# Shaping an antibody against Glutaredoxin-C10

The target is the glutaredoxin domain of Glutaredoxin-C10 from Arabidopsis thaliana. The site combines the ends of two helices with the loops that follow them, including the tail of the chain. The binder is an antibody Fv, made of VH and VL. All structures here are computed, and every change in binding is a prediction rather than a measurement.

Target sequence: ESKIGRLISEHPVIIFTRFSSCCMCHVMKKLLSTVGVHPTVIEIDDGEIAYLAVEAAPVLFIGGTCVGGFESLVALHLSGQLIPRLVEVGALW

Starting design: VH: QITLKESGPTLVKPTQTLTLTCTFSGFSLSELPVAVSWIRQPPGKALEWLASIASNDHKFYNPSLKSRLTVTKDTSKNQVVLTMTNMDPVDTATYYCARAERRILGYWGQGTLVTVSS VL: DIQMTQSPSSLSTSVGDRVTITCRASQDIDDDLAWYQQKPGKAPKLLIYDADKLQSGVASRFSGSGSGTDFTFTISSLQPEDVATYFCQQSYTNSLTFGQGTKLEIK

Predicted starting complex, target first:
Amino acid sequence: ESKIGRLISEHPVIIFTRFSSCCMCHVMKKLLSTVGVHPTVIEIDDGEIAYLAVEAAPVLFIGGTCVGGFESLVALHLSGQLIPRLVEVGALW
Amino acid sequence: QITLKESGPTLVKPTQTLTLTCTFSGFSLSELPVAVSWIRQPPGKALEWLASIASNDHKFYNPSLKSRLTVTKDTSKNQVVLTMTNMDPVDTATYYCARAERRILGYWGQGTLVTVSS
Amino acid sequence: DIQMTQSPSSLSTSVGDRVTITCRASQDIDDDLAWYQQKPGKAPKLLIYDADKLQSGVASRFSGSGSGTDFTFTISSLQPEDVATYFCQQSYTNSLTFGQGTKLEIK
């Protein structure tokens, strides 16, 4: 199993980013922290982004499933699905 | 009005298994994000978190005690059960159950003193 | 595990005085910190959550502040009924940890 695949399976809430200091990564972390969750953040390079088959970083995975970037996270939260999904994977209680 | 109450033996011999039941009312473990937590406190000492069980049967254990602990629930009875194996006199403590919401312990039972003695 | 260190371990002061207790986390825990009051023979009572939010029904003389690693709990004017042990607790991870407690007494 690849390093990236292992990280996804081992961490219930994980963000992959080009730069951990980027503004978008920060706002995603802030939204999650407001509901009580603190994601694992991993810096990745262009080859690692391509391996993930995602369009852009930062990208969030919850319970091994790709959620997407900040807009996807906000949509998940506004639909009322964020908290149940975080509880389902054991990230929040 | 949320209440919790611990029940079980108050005296246990070394090596025996302790089983405690938390009976609660005023909330359900089907609520999110809600859990019932077990915490103990040796006389005159600090609080120590033992275990928590959440609405979807996720269980969390203090890593230093994990091999000795089991937590289960019966949602229909509003009960949570803690089992702790191989009791020792150092485990003498008041044992509390509490309702957790986002890992914050807003409501506590009165506690039950468990003495481990020959 | 995240270690929580309280200071001081005990404190003796007079009614009406301002009381300050600190709690330090071994890593950044954002504002995920709670403060509890425990009177002798009783269960702990939640006073403050999320570092600075007052629990419903708690007197306004109690307050909290801080974020990251350093947190402060304050009683603005000590009352006789505030004699107790006070504990901090991090709610940042699924493995809860408590400070060792601060015993507050009146001179």
């Amino acid at each position: 199993e690849s390093k990236i695949g292992r990280l996804i399976s081992e961490h219930p809430v994980i963000i992959f980013t080009r730069f951990s200091s980027c503004c978008m990564c920060h706002v995603m972390k802030k939204l999650l922290s407001t509901v009580g969750v603190h994601p694992t953040v991993i810096e990745i390079d262009d080859g690692e982004i391509a391996y993930l088959a995602v369009e852009a970083a930062p990208v969030l995975f919850i319970g091994g499933t790709c959620v997407g970037g900040f807009e996807s996270l906000v949509a998940l939260h506004l639909s009322g699905q964020l908290i149940p999904r975080l509880v389902e994977v054991g990230a929040l209680w | 009005q949320i209440t919790l109450k611990e029940s079980g033996p108050t005296l246990v011999k070394p090596t025996q298994t302790l089983t405690l039941t938390c009976t609660f009312s005023g909330f359900s473990l089907s609520e999110l994000p809600v859990a019932v937590s077990w915490i103990r406190q040796p006389p005159g000492k600090a609080l120590e978190w033992l275990a928590s069980i959440a609405s979807n049967d996720h269980k969390f254990y203090n890593p230093s005690l994990k091999s000795r602990l089991t937590v289960t629930k019966d949602t229909s009875k509003n009960q949570v059960v803690l089992t702790m194996t191989n009791m020792d006199p150092v485990d003498t403590a008041t044992y509390y159950c509490a309702r957790a919401e986002r890992r914050i312990l807003g409501y506590w039972g009165q506690g039950t003193l468990v003495t481990v003695s020959s | 595990d995240i270690q929580m260190t309280q200071s001081p371990s005990s404190l003796s002061t007079s009614v009406g005085d301002r009381v300050t207790i600190t709690c330090r986390a071994s890593q950044d825990i954002d504002d995920d910190l709670a403060w509890y009051q425990q009177k002798p023979g009783k269960a702990p009572k939640l006073l403050i959550y999320d570092a600075d939010k007052l629990q419903s029904g708690v007197a306004s003389r109690f307050s909290g502040s801080g974020s990251g690693t350093d947190f402060t709990f304050t009683i603005s004017s000590l009352q006789p009924e505030d004699v107790a042990t006070y504990f901090c607790q991090q709610s940042y991870t699924n493995s809860l940890t408590f400070g060792q407690g601060t015993k507050l007494e009146i001179k």

Numbering runs sequentially along each chain, without an antibody scheme. In the starting model, loops from both antibody chains surround the target's terminal Trp93, while VL also reaches target His38. Each variant is built on the current lead, the best design so far, and compared with it.

## Around the target's Gly90 and Trp93

The first variant has aspartate in place of VL Asn94, which lies against target Trp93 and hydrogen bonds to it and to the backbone of target Gly90. It scores far below the starting design and is dropped. No reliable binding pose emerges. Aspartate adds a charge and lacks asparagine's side-chain donor, which may be costly in these particular surroundings.

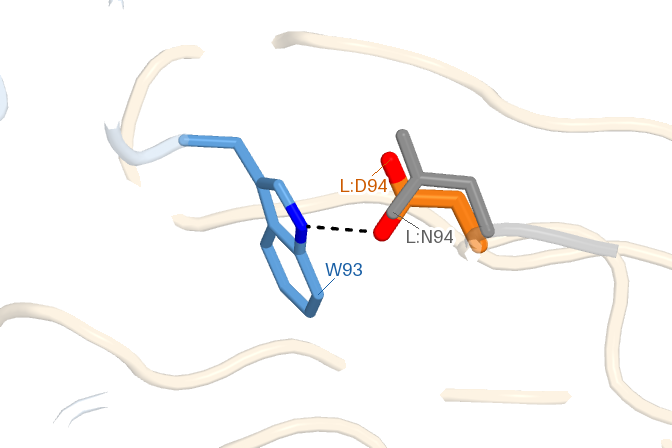
Aspartate in place of VL Asn94 with target Trp93, the old binder overlaid on the new pose (old side chain gray, new orange, target blue). Dashes in these pictures mark polar contacts in a single prediction; the text follows the consensus of the predictions, so the two can differ.

Next, the same aspartate comes with glycine in place of VH Pro33 and arginine in place of both VH Phe60 and VL Tyr92. On the target, the proline touches Leu92 and Trp93, the phenylalanine Gly90 and Trp93, and the tyrosine His38. This combination is expected to be a much weaker binder. Its placement is uncertain, and no single replacement can be blamed.

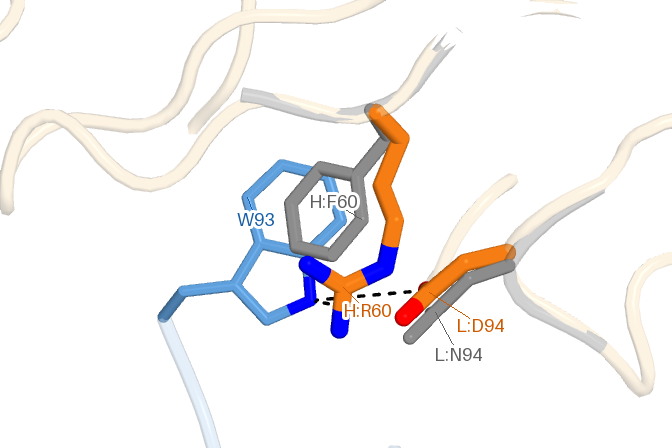
Aspartate at VL 94 and arginine at VH 60 with target Trp93, the old binder overlaid on the new pose.

Isoleucine in place of VH Phe60 changes only the residue resting on target Gly90 and Trp93. The variant ranks far lower, so the starting design remains the current lead. There is no trustworthy pose to inspect, but a branched side chain may be a poor substitute for a broad, flat ring.

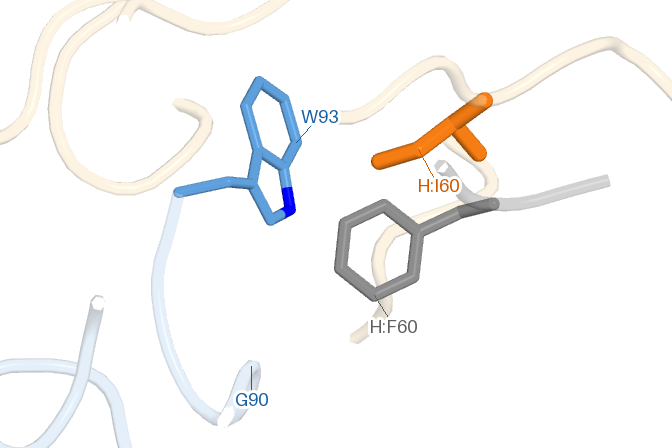
Isoleucine in place of VH Phe60, with target Gly90 and Trp93.

## The VH loops at the target's tail

Histidine in place of VH Glu101 alters a CDR-H3 residue that only grazes target Trp93. It scores above the starting design and becomes the current lead. The histidine makes just as little contact, but neighbouring VH Arg102 now meets target Leu92. The benefit may be indirect, arising from the loss of a negative charge or a shift in the loop.

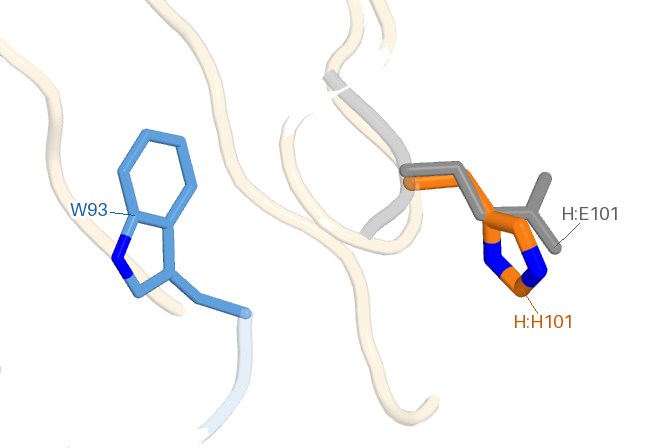
Histidine in place of VH Glu101, with target Trp93.

Two positions along comes glutamine in place of VH Arg103. The arginine hydrogen bonds to the backbone of target Gly36 and Ala91, rests against target Trp93, and shares a main-chain hydrogen bond with it. The replacement is predicted to destabilize the complex severely and is not kept. The model finds no convincing pose, perhaps because shorter, neutral glutamine cannot bridge the two target loops.

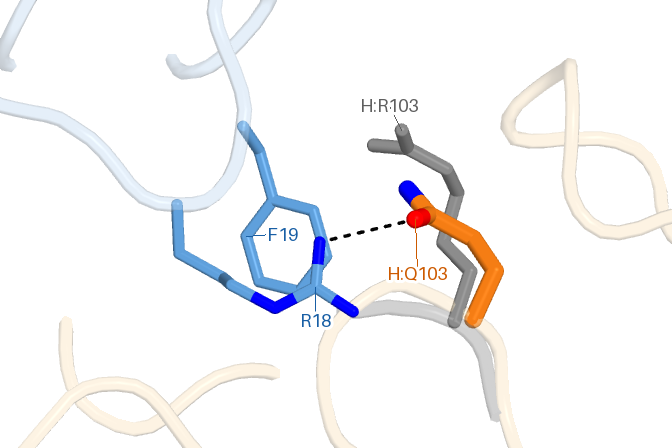
Glutamine in place of VH Arg103 with target Arg18 and Phe19, the old binder overlaid on the new pose.

In CDR-H2, histidine in place of VH Phe60 swaps the ring covering target Gly90 and Trp93. It ranks lower than the current lead. The histidine touches Trp93 and hydrogen bonds to it, but the Gly90 contact disappears, as does that between VH Arg102 and target Leu92. The new bond apparently does not repay the lost packing.

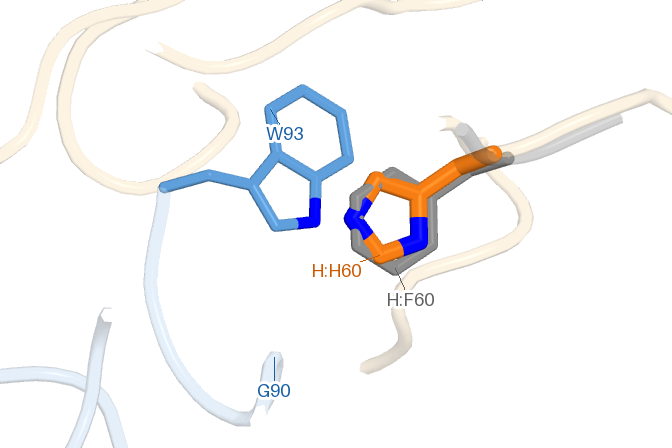
Histidine in place of VH Phe60, with target Gly90 and Trp93.

Another variant changes four VH residues: leucine in place of His58, tyrosine in place of Phe60, isoleucine in place of Arg102 and tryptophan in place of Arg103. His58 bonds to the backbone of target Glu88 and touches target Gly90. Arg102 contacts target Val35 and Leu92 and pairs backbones with target Trp93, while Phe60 and Arg103 hold the contacts already described. The result is far inferior by the score and is set aside, with no dependable pose. Losing Arg103 could be enough, though the four effects cannot be separated.

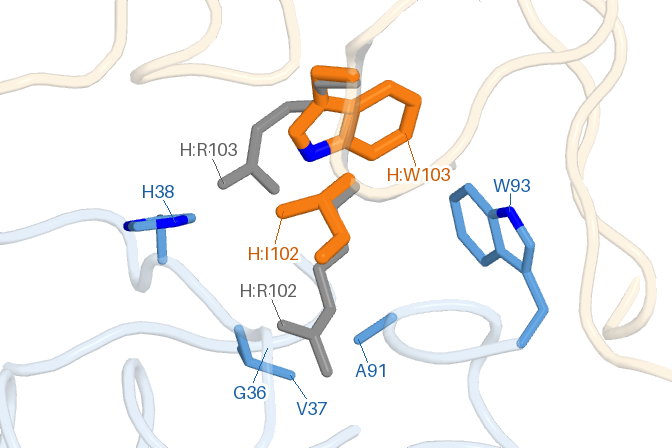
Isoleucine at VH 102 and tryptophan at VH 103 with target Gly36, Val37, His38, Ala91 and Trp93, the old binder overlaid on the new pose.

## Where VL and VH meet over the tail

Methionine in place of VL Asn94 replaces the amide that hydrogen bonds to target Gly90 and Trp93. It ranks slightly higher and is carried forward. Methionine gives up both bonds and lies along target Ala91, Leu92 and Trp93. Meanwhile, VH Arg102 loses its contact with Leu92, and VH Arg103 its bond to Ala91. The added nonpolar contact may just outweigh these losses.

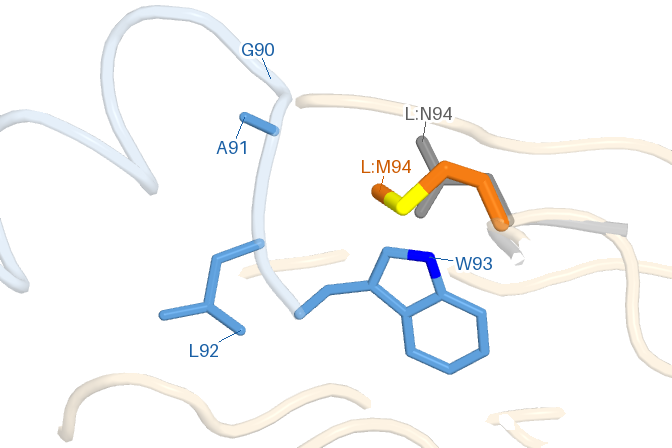
Methionine in place of VL Asn94, with target Gly90, Ala91, Leu92 and Trp93.

The next variant has arginine in place of VH Pro33, glycine in place of VH Arg103, glutamate in place of VL Tyr92 and aspartate in place of VL Met94. On the target, the proline touches Ile83, Leu92 and Trp93, the outgoing arginine holds Gly36 and Trp93, the tyrosine meets His38, and the methionine covers Ala91 through Trp93. It scores far below the current lead and cannot be placed with confidence. Removing so much contact at once is a plausible cause.

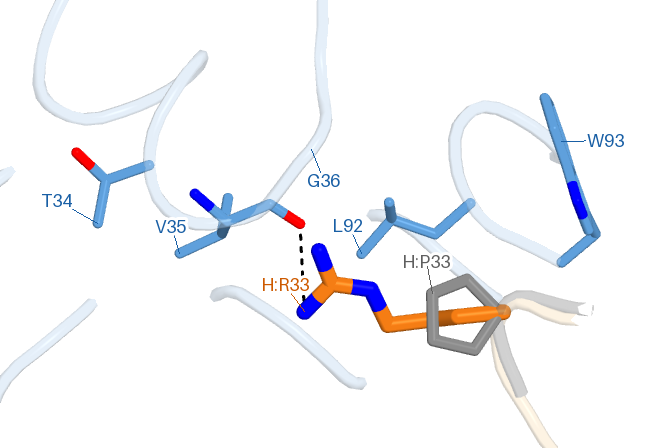
Arginine in place of VH Pro33 with target Thr34, Val35, Gly36, Leu92 and Trp93, the old binder overlaid on the new pose.

A different set puts glycine in place of both VH Pro33 and VH Ser55, tryptophan in place of VH Phe60, and aspartate in place of VL Met94. The serine only brushes target Val87, while the other three all touch target Trp93 and residues near it. This variant is expected to be a slightly stronger binder, and all four replacements enter the current lead.

The glycines make little or no contact. VH Trp60 covers target Gly90 and Trp93, and VL Asp94 touches and hydrogen bonds to Trp93. VH Leu32 gains target Ile83, and VH His58 gains target Val89 and a bond to the Gly90 backbone, although VH Asn56 stops packing against target Val87. Aspartate at VL 94, so costly in the starting design, thus appears to depend on context. The larger ring or more flexible loops might accommodate it, but no one replacement can take the credit.

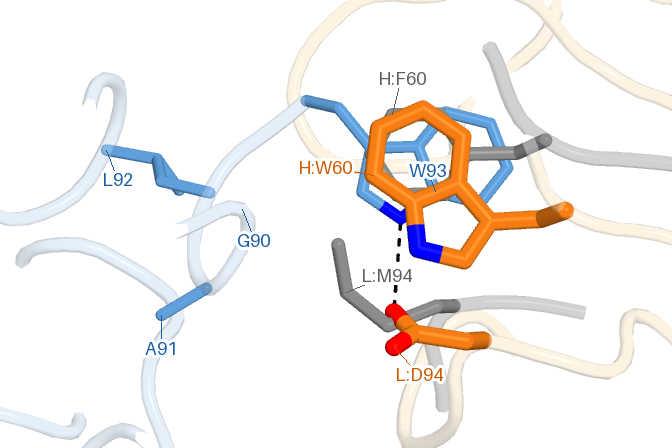
Aspartate in place of VL Met94 and tryptophan in place of VH Phe60, with target Gly90, Ala91, Leu92 and Trp93.

## The flanks at target Val87 and His38

Arginine in place of VH Asn56 changes a residue that hydrogen bonds to the backbone of target Val87. The variant is inferior by the score and is dropped. Arginine hardly engages Val87, and VH Leu32 loses target Ile83, though VH His58 gains contact with target Glu88. The short amide probably fits the distance to this backbone better.

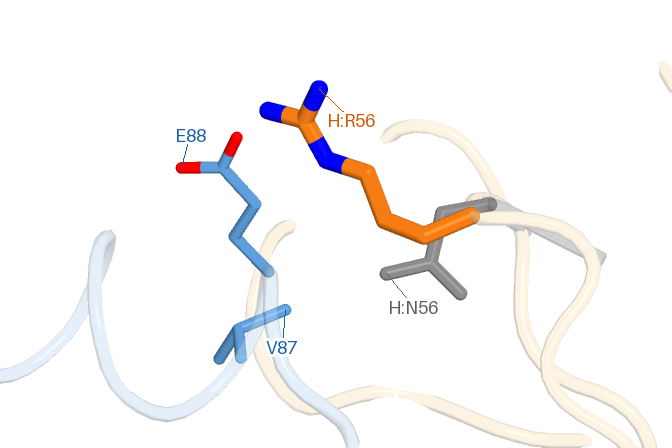
Arginine in place of VH Asn56, with target Val87 and Glu88.

On the other flank, glutamate in place of VL Tyr92 replaces a ring lying against target His38. It ranks far lower than the current lead. Glutamate still touches His38 and adds a hydrogen bond, and VL Asp32 now packs there too, but VH Arg103 loses its bond to target Gly36. These contacts do not readily explain so large a drop. Losing the aromatic surface or adding charge near VL Asp32 may contribute.

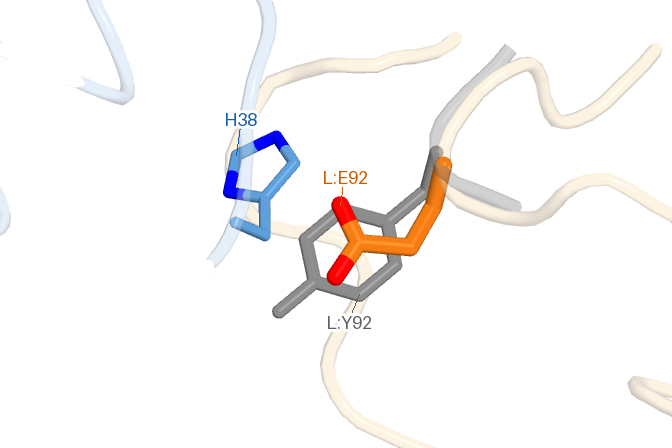
Glutamate in place of VL Tyr92, with target His38.

## CDR-H3 and the tryptophan pocket

Leucine in place of VH Arg103 puts a nonpolar side chain where arginine links target Gly36, Ala91 and Trp93. It is predicted to destabilize the complex greatly, leaving the current lead unchanged. As with glutamine, no reliable pose results, which suggests that the position needs arginine's combination of reach, charge and hydrogen bond donors.

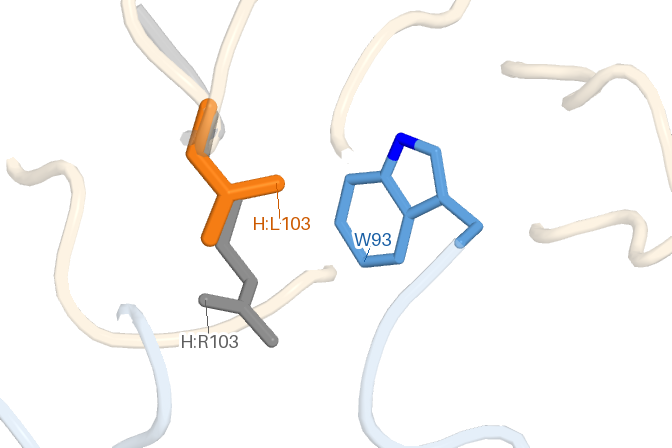
Leucine in place of VH Arg103 with target Trp93, the old binder overlaid on the new pose.

Threonine in place of VH Ala100 enlarges a small residue that sits against target Trp93. It scores slightly above the current lead and is kept. Threonine touches the same tryptophan, so the contacts do not explain the gain, though it may fill the pocket a little more snugly.

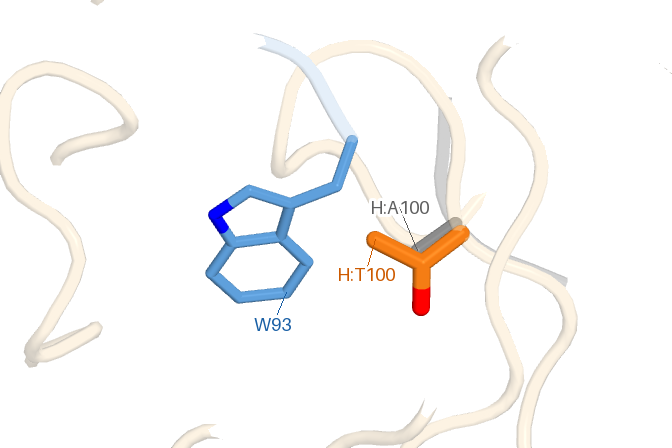
Threonine in place of VH Ala100, with target Trp93.

## The interface as a whole

That variant is the best overall: VH: QITLKESGPTLVKPTQTLTLTCTFSGFSLSELGVAVSWIRQPPGKALEWLASIAGNDHKWYNPSLKSRLTVTKDTSKNQVVLTMTNMDPVDTATYYCARTHRRILGYWGQGTLVTVSS VL: DIQMTQSPSSLSTSVGDRVTITCRASQDIDDDLAWYQQKPGKAPKLLIYDADKLQSGVASRFSGSGSGTDFTFTISSLQPEDVATYFCQQSYTDSLTFGQGTKLEIK

It carries Gly33, Gly55, Trp60, Thr100 and His101 in VH, and Asp94 in VL. Although most of its steps are slight, it ranks far higher than the starting design. Confidence in its predicted interface is moderate.

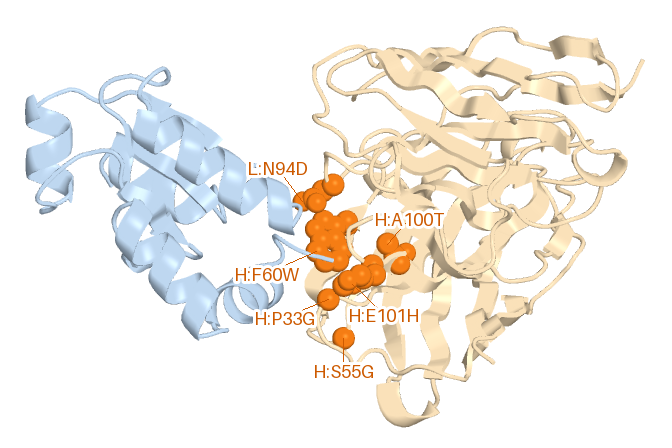
The whole final complex, with the target pale blue, the binder pale orange and side chains that differ from the start as orange spheres.

The predictions favor a binder that encloses target Trp93 and hydrogen bonds to the nearby backbone. The enclosure uses small side chains at VH 35, 52 and 100, leucine at VL 96, and a broad ring at VH 60, either phenylalanine or, in the final setting, tryptophan. VH Arg103 ties the two target loops together, VH Asn56 and His58 offer compact polar groups to the backbone, and VH Leu32 covers a nonpolar patch of helix. At target His38, the models favor keeping the ring of VL Tyr92 alongside the hydrogen bond from VL Asp32.

They also prefer histidine to glutamate at VH 101, and accept methionine at VL 94, where aspartate is tolerated only alongside certain other replacements. They argue against giving up VH Arg103, shrinking VH 60, putting arginine at VH 56 or placing glutamate at VL 92. On this surface, an extra hydrogen bond is no guarantee of stronger predicted binding, especially when a broad aromatic ring is traded for it.